# Substitutions in a minibinder against ribosomal protein uL24

The target was large ribosomal subunit protein uL24 from Sulfurisphaera tokodaii.

Target sequence: MVSHKPSKQRLLLYNLPKHQRHKLLTAKLSKELQQQYGIKRLAIRKGDTVKVMRGDKDVLNFEGKVVEVNRKTGRIAIEGLTRKKADGTPVYRWIHASKVIITKLDLSDAKRKEIIERKRKAREEYLKKKEQTTEAK

Starting binder: NEIIRMIRIIERIIRILDRILDRLDRMIHSDDVSFFEKEELDEISDYVDEIYQIFVKIRSILERMAQ

A model of the two together, with the target as the first chain:
């Protein structure tokens, strides 16, 4: 007899991890990387190289390595991109991930390569299905 | 100065494009958007990004002229 009583609920709670509501902070890849890997977006990691594509003139086109990622605010800190406070203390100019593109990936983690390949295959299959239905009249 | 006025107009256009891109990014990350719609929004975002970069280039030319 299958029961929705405590034993089944306890098994679900025990074996089913609560989904973390932490959304991955993604940025677009450069066109070169999009062509190379067949995907448009990827979660930013420390060690990636990014280029600022939108913002004030003093940050626009700045390219550098990501040194910190703040997932709560959706912002990143880029090596060398700082401003001075009134007292002269340098602080990072935090840039929202939507304002940058990834120009070089840190692929030292083999799992990241697997994620990229999985996303590439998923996107490829989606595009095939879209093509079959777009002009199916 | 006419060139300075043009720069101000171009900067306003750049800010509008930036707001459009911010909204597109929020939509792309929304749970309410299907996988198909997400791909379409990304395509629109790519075009708006291109337009943004063109206006940045126009601003650069105008700024050189204003020297």
């Amino acid at each position: 007899m299958v029961s929705h009583k405590p034993s089944k609920q306890r098994l679900l709670l025990y074996n089913l991890p609560k989904h973390q509501r932490h959304k991955l902070l993604t940025a677009k890849l450069s066109k070169e990387l999009q062509q190379q890997y067949g995907i448009k977006r990827l979660a930013i990691r420390k060690g990636d190289t990014v280029k600022v594509m939108r913002g004030d003139k003093d940050v626009l086109n700045f390219e550098g390595k990501v040194v910190e990622v703040n997932r709560k605010t959706g912002r990143i800190a880029i090596e060398g991109l700082t401003r001075k406070k009134a007292d002269g203390t340098p602080v990072y100019r935090w840039i929202h991930a939507s304002k940058v593109i990834i120009t070089k990936l840190d692929l030292s983690d083999a799992k990241r390569k697997e994620i990229i390949e999985r996303k590439r295959k998923a996107r490829e299959e989606y595009l095939k299905k879209k093509e079959q239905t777009t002009e199916a009249k | 100065n006419e060139i300075i006025r043009m720069i101000r107009i171009i900067e306003r256009i750049i800010r509008i494009l930036d707001r459009i891109l911010d909204r597109l990014d929020r939509m792309i990350h929304s749970d309410d958007v299907s996988f198909f719609e997400k791909e379409e929004l990304d395509e629109i975002s790519d075009y708006v990004d291109e337009i943004y970069q063109i206006f940045v280039k126009i601003r650069s030319i105008l700024e050189r002229m204003a020297q």

All structures and binding outcomes here were predicted by computer, not measured.

## Round 1: E63W

E63W left predicted affinity about unchanged. Glu63, on the binder's second helix, had formed a salt bridge with target Lys57, which tryptophan only grazed. New contacts from the first helix may have offset the lost charge pair. The starting design remained the incumbent.

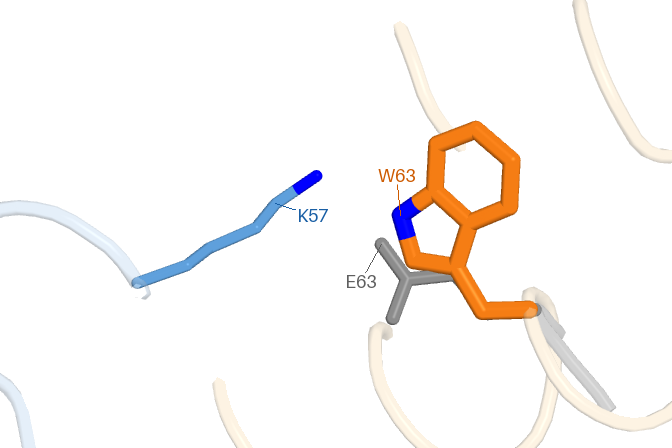
E63W near target Lys57, with the old binder overlaid on the new pose, the old side chain gray, the new one orange and target residues blue. In every panel, a dashed line is a polar contact in that particular model; some don't hold up in repeat predictions, and the text doesn't count them.

## Round 2: D25L

D25L made no real difference to the modelled interaction and was dropped. On the first helix, leucine kept the aspartate's packing against target Ser98 but gave up its salt bridge to Arg41, suggesting that this bridge was dispensable.

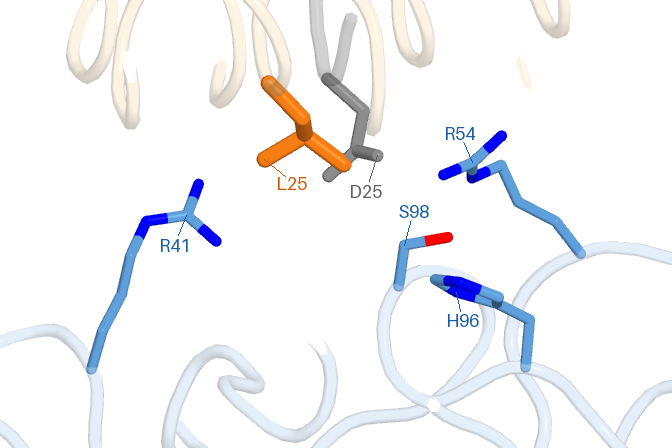
D25L among target Arg41, Arg54, His96 and Ser98.

## Round 3: L21Q, D42E, Y52D

Together, L21Q, D42E and Y52D caused a large predicted loss. Binder Leu21 and Tyr52 had both rested against target Arg54, while binder Asp42 paired with target Arg41. Stripping nonpolar surface from around Arg54 may have hurt, but the variant could not be placed reliably, so its contacts were unknown.

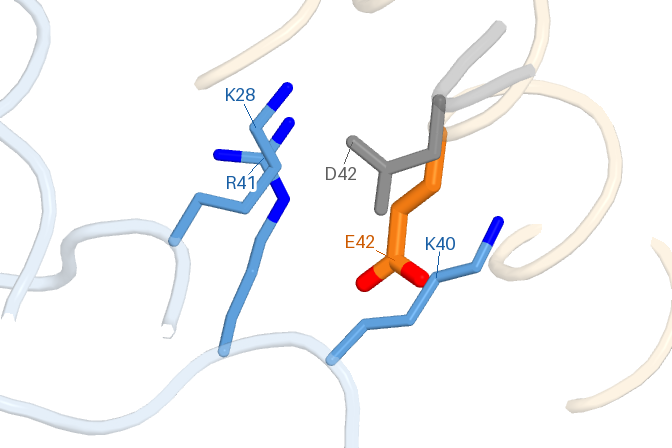
D42E with target Lys28, Lys40 and Arg41.

## Round 4: D18W, H29E, Q53V

With D18W, H29E and Q53V, predicted affinity fell sharply. Binder Asp18 had bridged to target Arg54 and Lys99, and binder His29 and Gln53 had hydrogen-bonded to target Thr26 and the Met53 backbone, respectively. Tryptophan lacks aspartate's charge and valine's side chain cannot hydrogen-bond, but no trustworthy pose emerged to show what mattered.

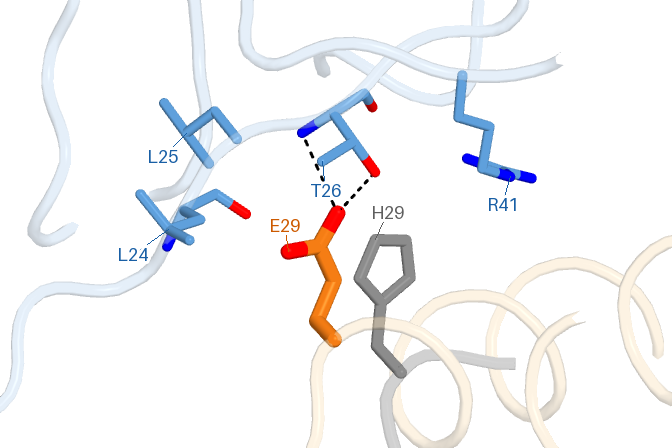
H29E with target Leu24, Leu25, Thr26 and Arg41.

## Round 5: Y52W

The Y52W variant was predicted to bind worse. Tryptophan still lay against target Arg54 and also reached Leu60, but lost tyrosine's hydrogen bond to the Gly55 backbone. Binder Asp18 and Asp22 also let go of target Lys99, so the bulkier ring probably disturbed the neighbouring polar network.

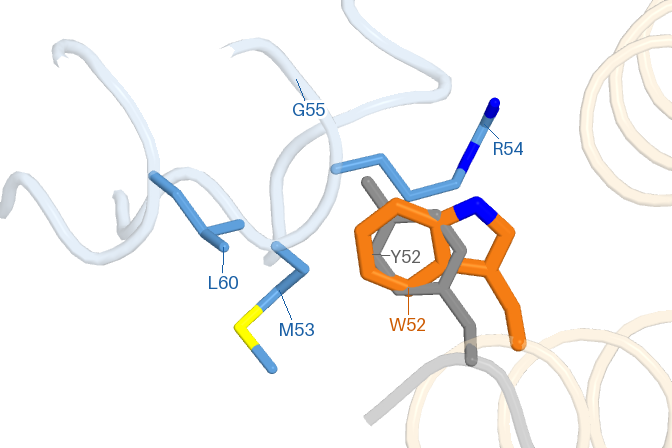
Y52W beside target Met53, Arg54, Gly55 and Leu60.

## Round 6: V56L

V56L strengthened the modelled interaction and gave a new incumbent. Both side chains packed from the second helix onto target Leu60, and the longer leucine plausibly fitted this hydrophobic spot more snugly. Farther away, binder Glu40 gained a hydrogen bond to target Tyr126.

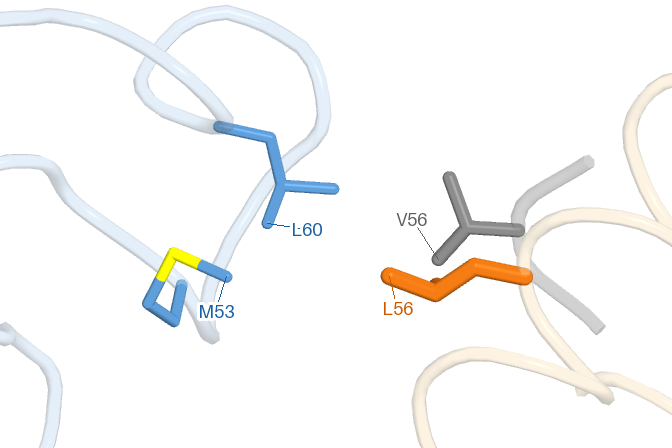
V56L beside target Met53 and Leu60.

## Round 7: H29T, F35Y, S45D

Predicted affinity held level with H29T, F35Y and S45D, so the incumbent stayed. Binder Thr29 touched target Thr26 without histidine's hydrogen bonds, and binder Tyr35 largely lost phenylalanine's packing on target Ala122 and Arg123. Binder Asp45 formed salt bridges to target Lys28 and Arg41, perhaps compensating.

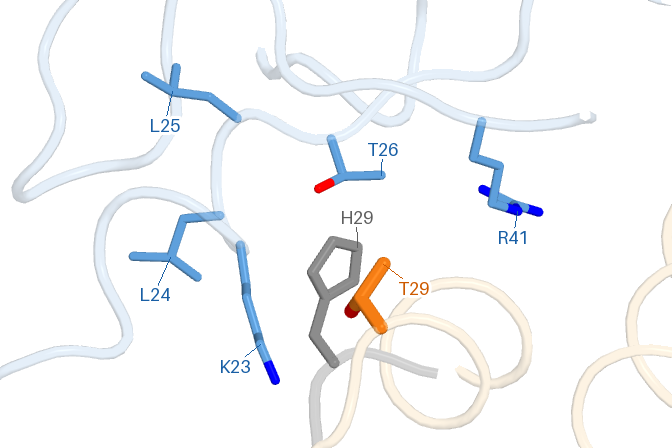
H29T among target Lys23, Leu24, Leu25, Thr26 and Arg41.

## Round 8: D22E, D46W

D22E with D46W brought neither a predicted gain nor a loss, and was not kept. Binder Glu22 lost the aspartate's bridges to target Arg54 and Lys99. Binder Trp46 traded bridges to target Lys28 and Lys40 for packing on Lys28, Lys31 and Gln34, which may have made up the difference.

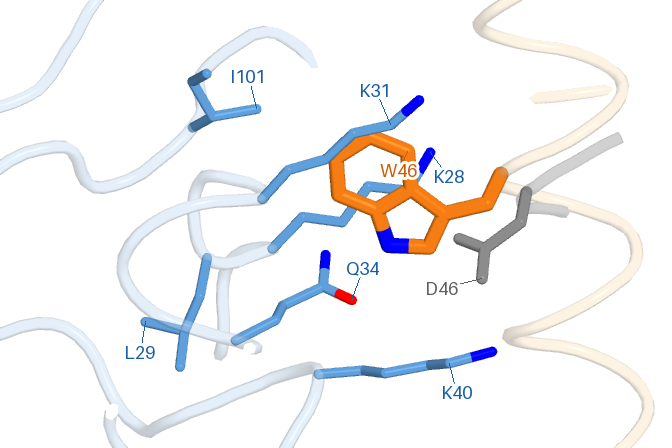
D46W near target Lys28, Lys31, Gln34 and Lys40.

## Round 9: F35D, D49E

The F35D and D49E variant was predicted to bind about as well as the incumbent, which stayed. Binder Asp35 made no lasting target contact, while Glu49 preserved the salt bridge to target Lys28 and added packing. The ring at binder position 35 therefore seemed inessential.

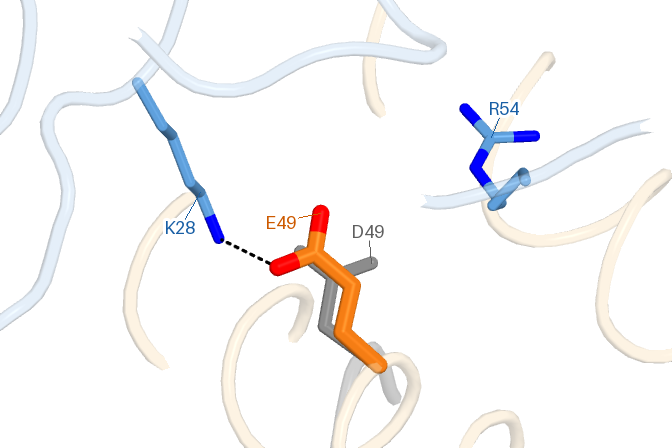
D49E with target Lys28 and Arg54.

## Round 10: L21S, D42E, S45D

The modelled interaction weakened with L21S, D42E and S45D. Binder Ser21 still touched target Arg54, though serine offers less surface than leucine. Both new acids paired with target Arg41, which lost its contacts with binder Asp25 and Ile28. They may have drawn that arginine away from the first helix.

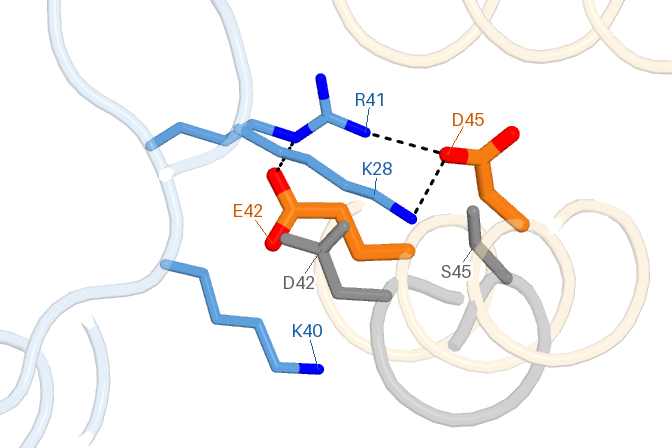
D42E and S45D with target Lys28, Lys40 and Arg41.

## Round 11: F36E, L56V, S60K

F36E, L56V and S60K left predicted binding much the same and were discarded. Binder Glu36 kept packing on target Tyr126 but not Lys129, binder Val56 still met target Leu60, and binder Lys60 found no stable partner. The contacts did not explain why undoing V56L carried no clear cost here.

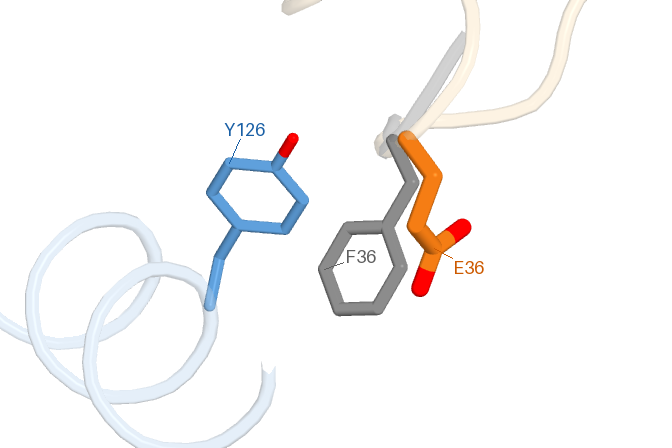
F36E beside target Tyr126, with the old binder overlaid on the new pose.

## Round 12: R5E, F36D, I51L

Predicted affinity rose with R5E, F36D and I51L, and all three entered the incumbent. On the second helix, Asp36 stayed against target Tyr126 and turned packing on Lys129 into a salt bridge. Binder positions 5 and 51 had no lasting target contact before or after. The bridge was a plausible cause, but no substitution was tested alone.

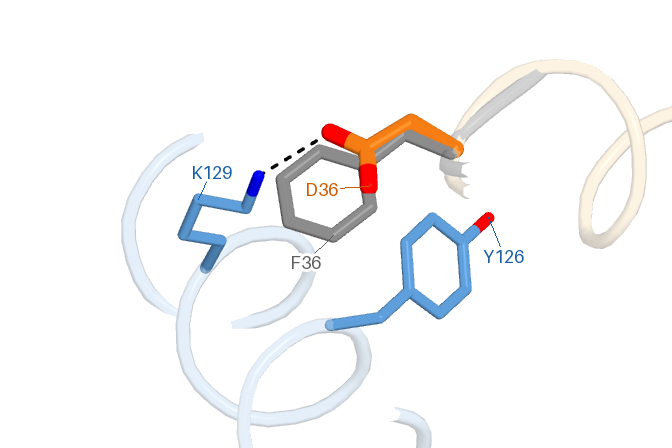
F36D beside target Tyr126 and Lys129.

## Round 13: D36K, D49Q, R59M

D36K, D49Q and R59M produced a predicted loss. Removing the two acids broke bridges to target Lys129 and Lys28, although binder Gln49 found the target's Met53 backbone. Binder Met59 shed both arginine's like-charge approach to target Lys57 and its packing there. Less negative charge probably suited this basic surface poorly.

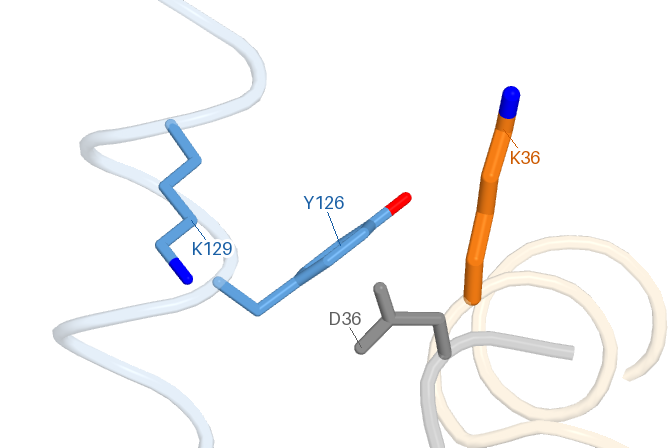
D36K beside target Tyr126 and Lys129.

## Round 14: E43D, S45D

Combining E43D and S45D weakened the modelled interaction. Binder Asp43 kept the bridge to target Lys130 and added one to Lys40, while binder Asp45 replaced serine's hydrogen bonds to target Lys28 with a bridge. Bridges to target Arg41 and Lys23 disappeared elsewhere, so the new charge pairs may have come at the expense of existing ones.

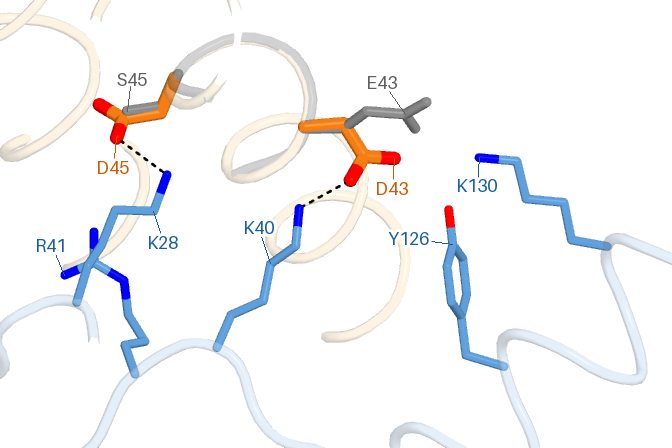
E43D and S45D among target Lys28, Lys40, Arg41, Tyr126 and Lys130.

## Round 15: Y52D

Y52D alone lowered predicted affinity slightly. Aspartate only brushed target Met53 and Arg54, losing the ring's packing and the Gly55 hydrogen bond, and first-helix bridges to target Lys99 and Arg41 also went. The mild effect suggested that Y52D by itself did not account for round 3.

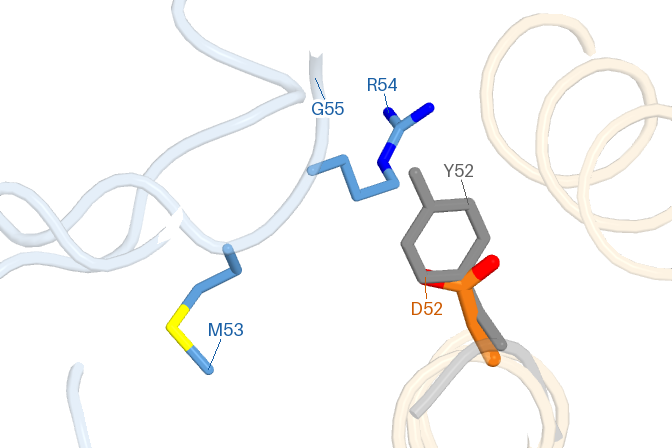
Y52D beside target Met53, Arg54 and Gly55.

## Round 16: D25Y, D36V

D25Y and D36V gave a slight predicted gain and were carried forward. Binder Tyr25 gave up the bridge to target Arg41, but packed on His96 as well as Ser98 and hydrogen-bonded to the Thr26 backbone. Binder Val36 kept target Tyr126 and lost the Lys129 bridge. A ring with a polar tip may have offered what leucine could not in round 2, though its effect was not isolated.

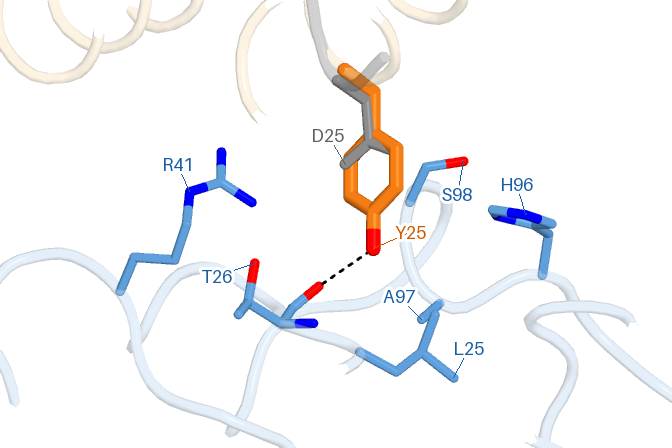
D25Y among target Thr26, Arg41, His96 and Ser98.

## Round 17: D18H, Y25L, E43Q

The variant with D18H, Y25L and E43Q was predicted to bind far worse. Binder His18 and Gln43 hydrogen-bonded to target Arg54 and Lys130, respectively, but made none of the former salt bridges. Binder Leu25 lost tyrosine's hydrogen bond and scarcely reached the target. As in round 4, replacing binder Asp18 was a likely contributor.

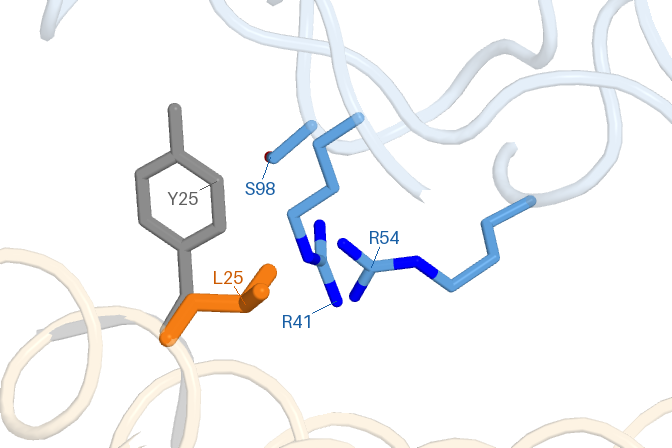
Y25L near target Arg41, Arg54 and Ser98, with the old binder overlaid on the new pose.

## Round 18: L21W, E39Y

Predicted affinity fell with L21W and E39Y. Binder Trp21 added contacts with target Lys28 and Ser98, but target Arg54 lost a hydrogen bond and a salt bridge to binder Asp18 and Asp22, respectively, possibly through crowding. Binder Tyr39 kept the packing on target Arg123 and Tyr126 without glutamate's bridge to Arg123.

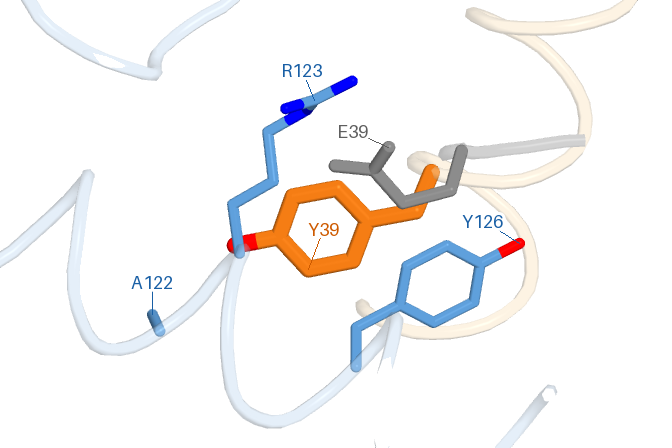
E39Y beside target Ala122, Arg123 and Tyr126.

## Round 19: Y25N, D49S

Y25N and D49S led to a weaker modelled interaction. Binder Asn25 retained target Ser98 but lost His96 and Thr26, and binder Ser49 could not replace the salt bridge to target Lys28. Either shortened side chain could have been responsible.

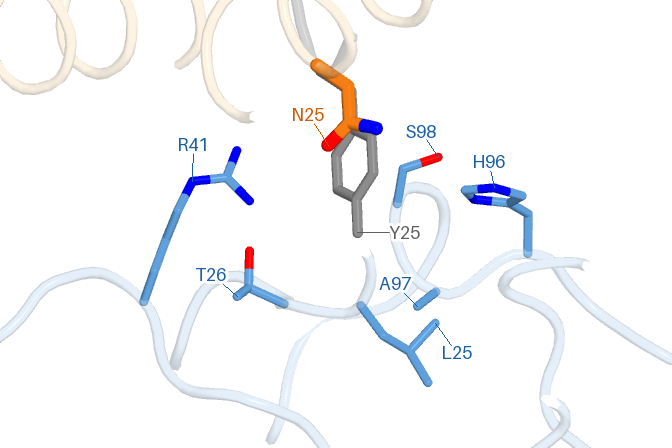
Y25N among target Thr26, Arg41, His96 and Ser98.

## The final design

The best design came from round 16 and was predicted to bind far better than the start. Its net substitutions were R5E, D25Y, F36V, I51L and V56L.

Final binder: NEIIEMIRIIERIIRILDRILDRLYRMIHSDDVSFVEKEELDEISDYVDELYQIFLKIRSILERMAQ

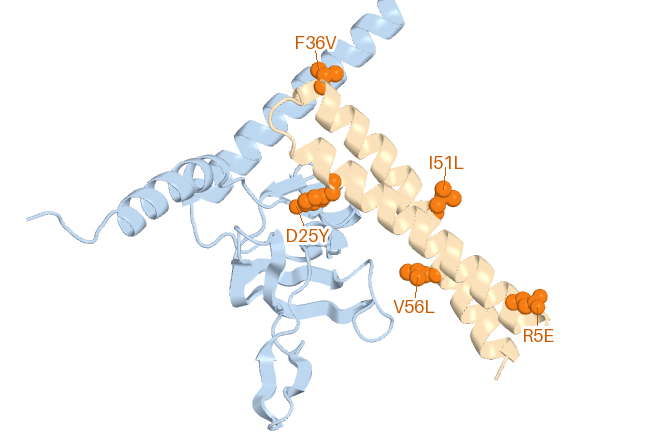
The final complex, with the target pale blue, the binder pale orange and side chains that differ from the start as orange spheres.

## What this target wants from a binder

The predictions favored well-placed acids facing this basic target: binder Asp18 and Asp22 at target Arg54 and Lys99, and binder Asp42, Asp46 and Asp49 across target Lys28, Lys40 and Arg41. Asp18 and an acid at 49 looked most worth keeping, although that evidence came from combined substitutions. Binder Glu39 and Glu43 added bridges to target Arg123 and Lys130.

For packing, they favored binder Leu21 and Tyr52 against target Arg54, binder Leu56 against target Leu60 and, more tentatively, binder Tyr25 against target His96 and Ser98. Both tyrosines also hydrogen-bonded to the target backbone. Single substitutions supported Tyr52 and Leu56 directly, whereas binder positions 35, 36 and 63 tolerated quite different side chains.

The predictions argued against tryptophan or aspartate at binder position 52 and against removing several paired acids at once. Every combination that changed binder Leu21 or lengthened Asp42 was also predicted to bind worse. Extra negative charge was no sure route either, since S45D formed new salt bridges each time without ever featuring in a predicted gain.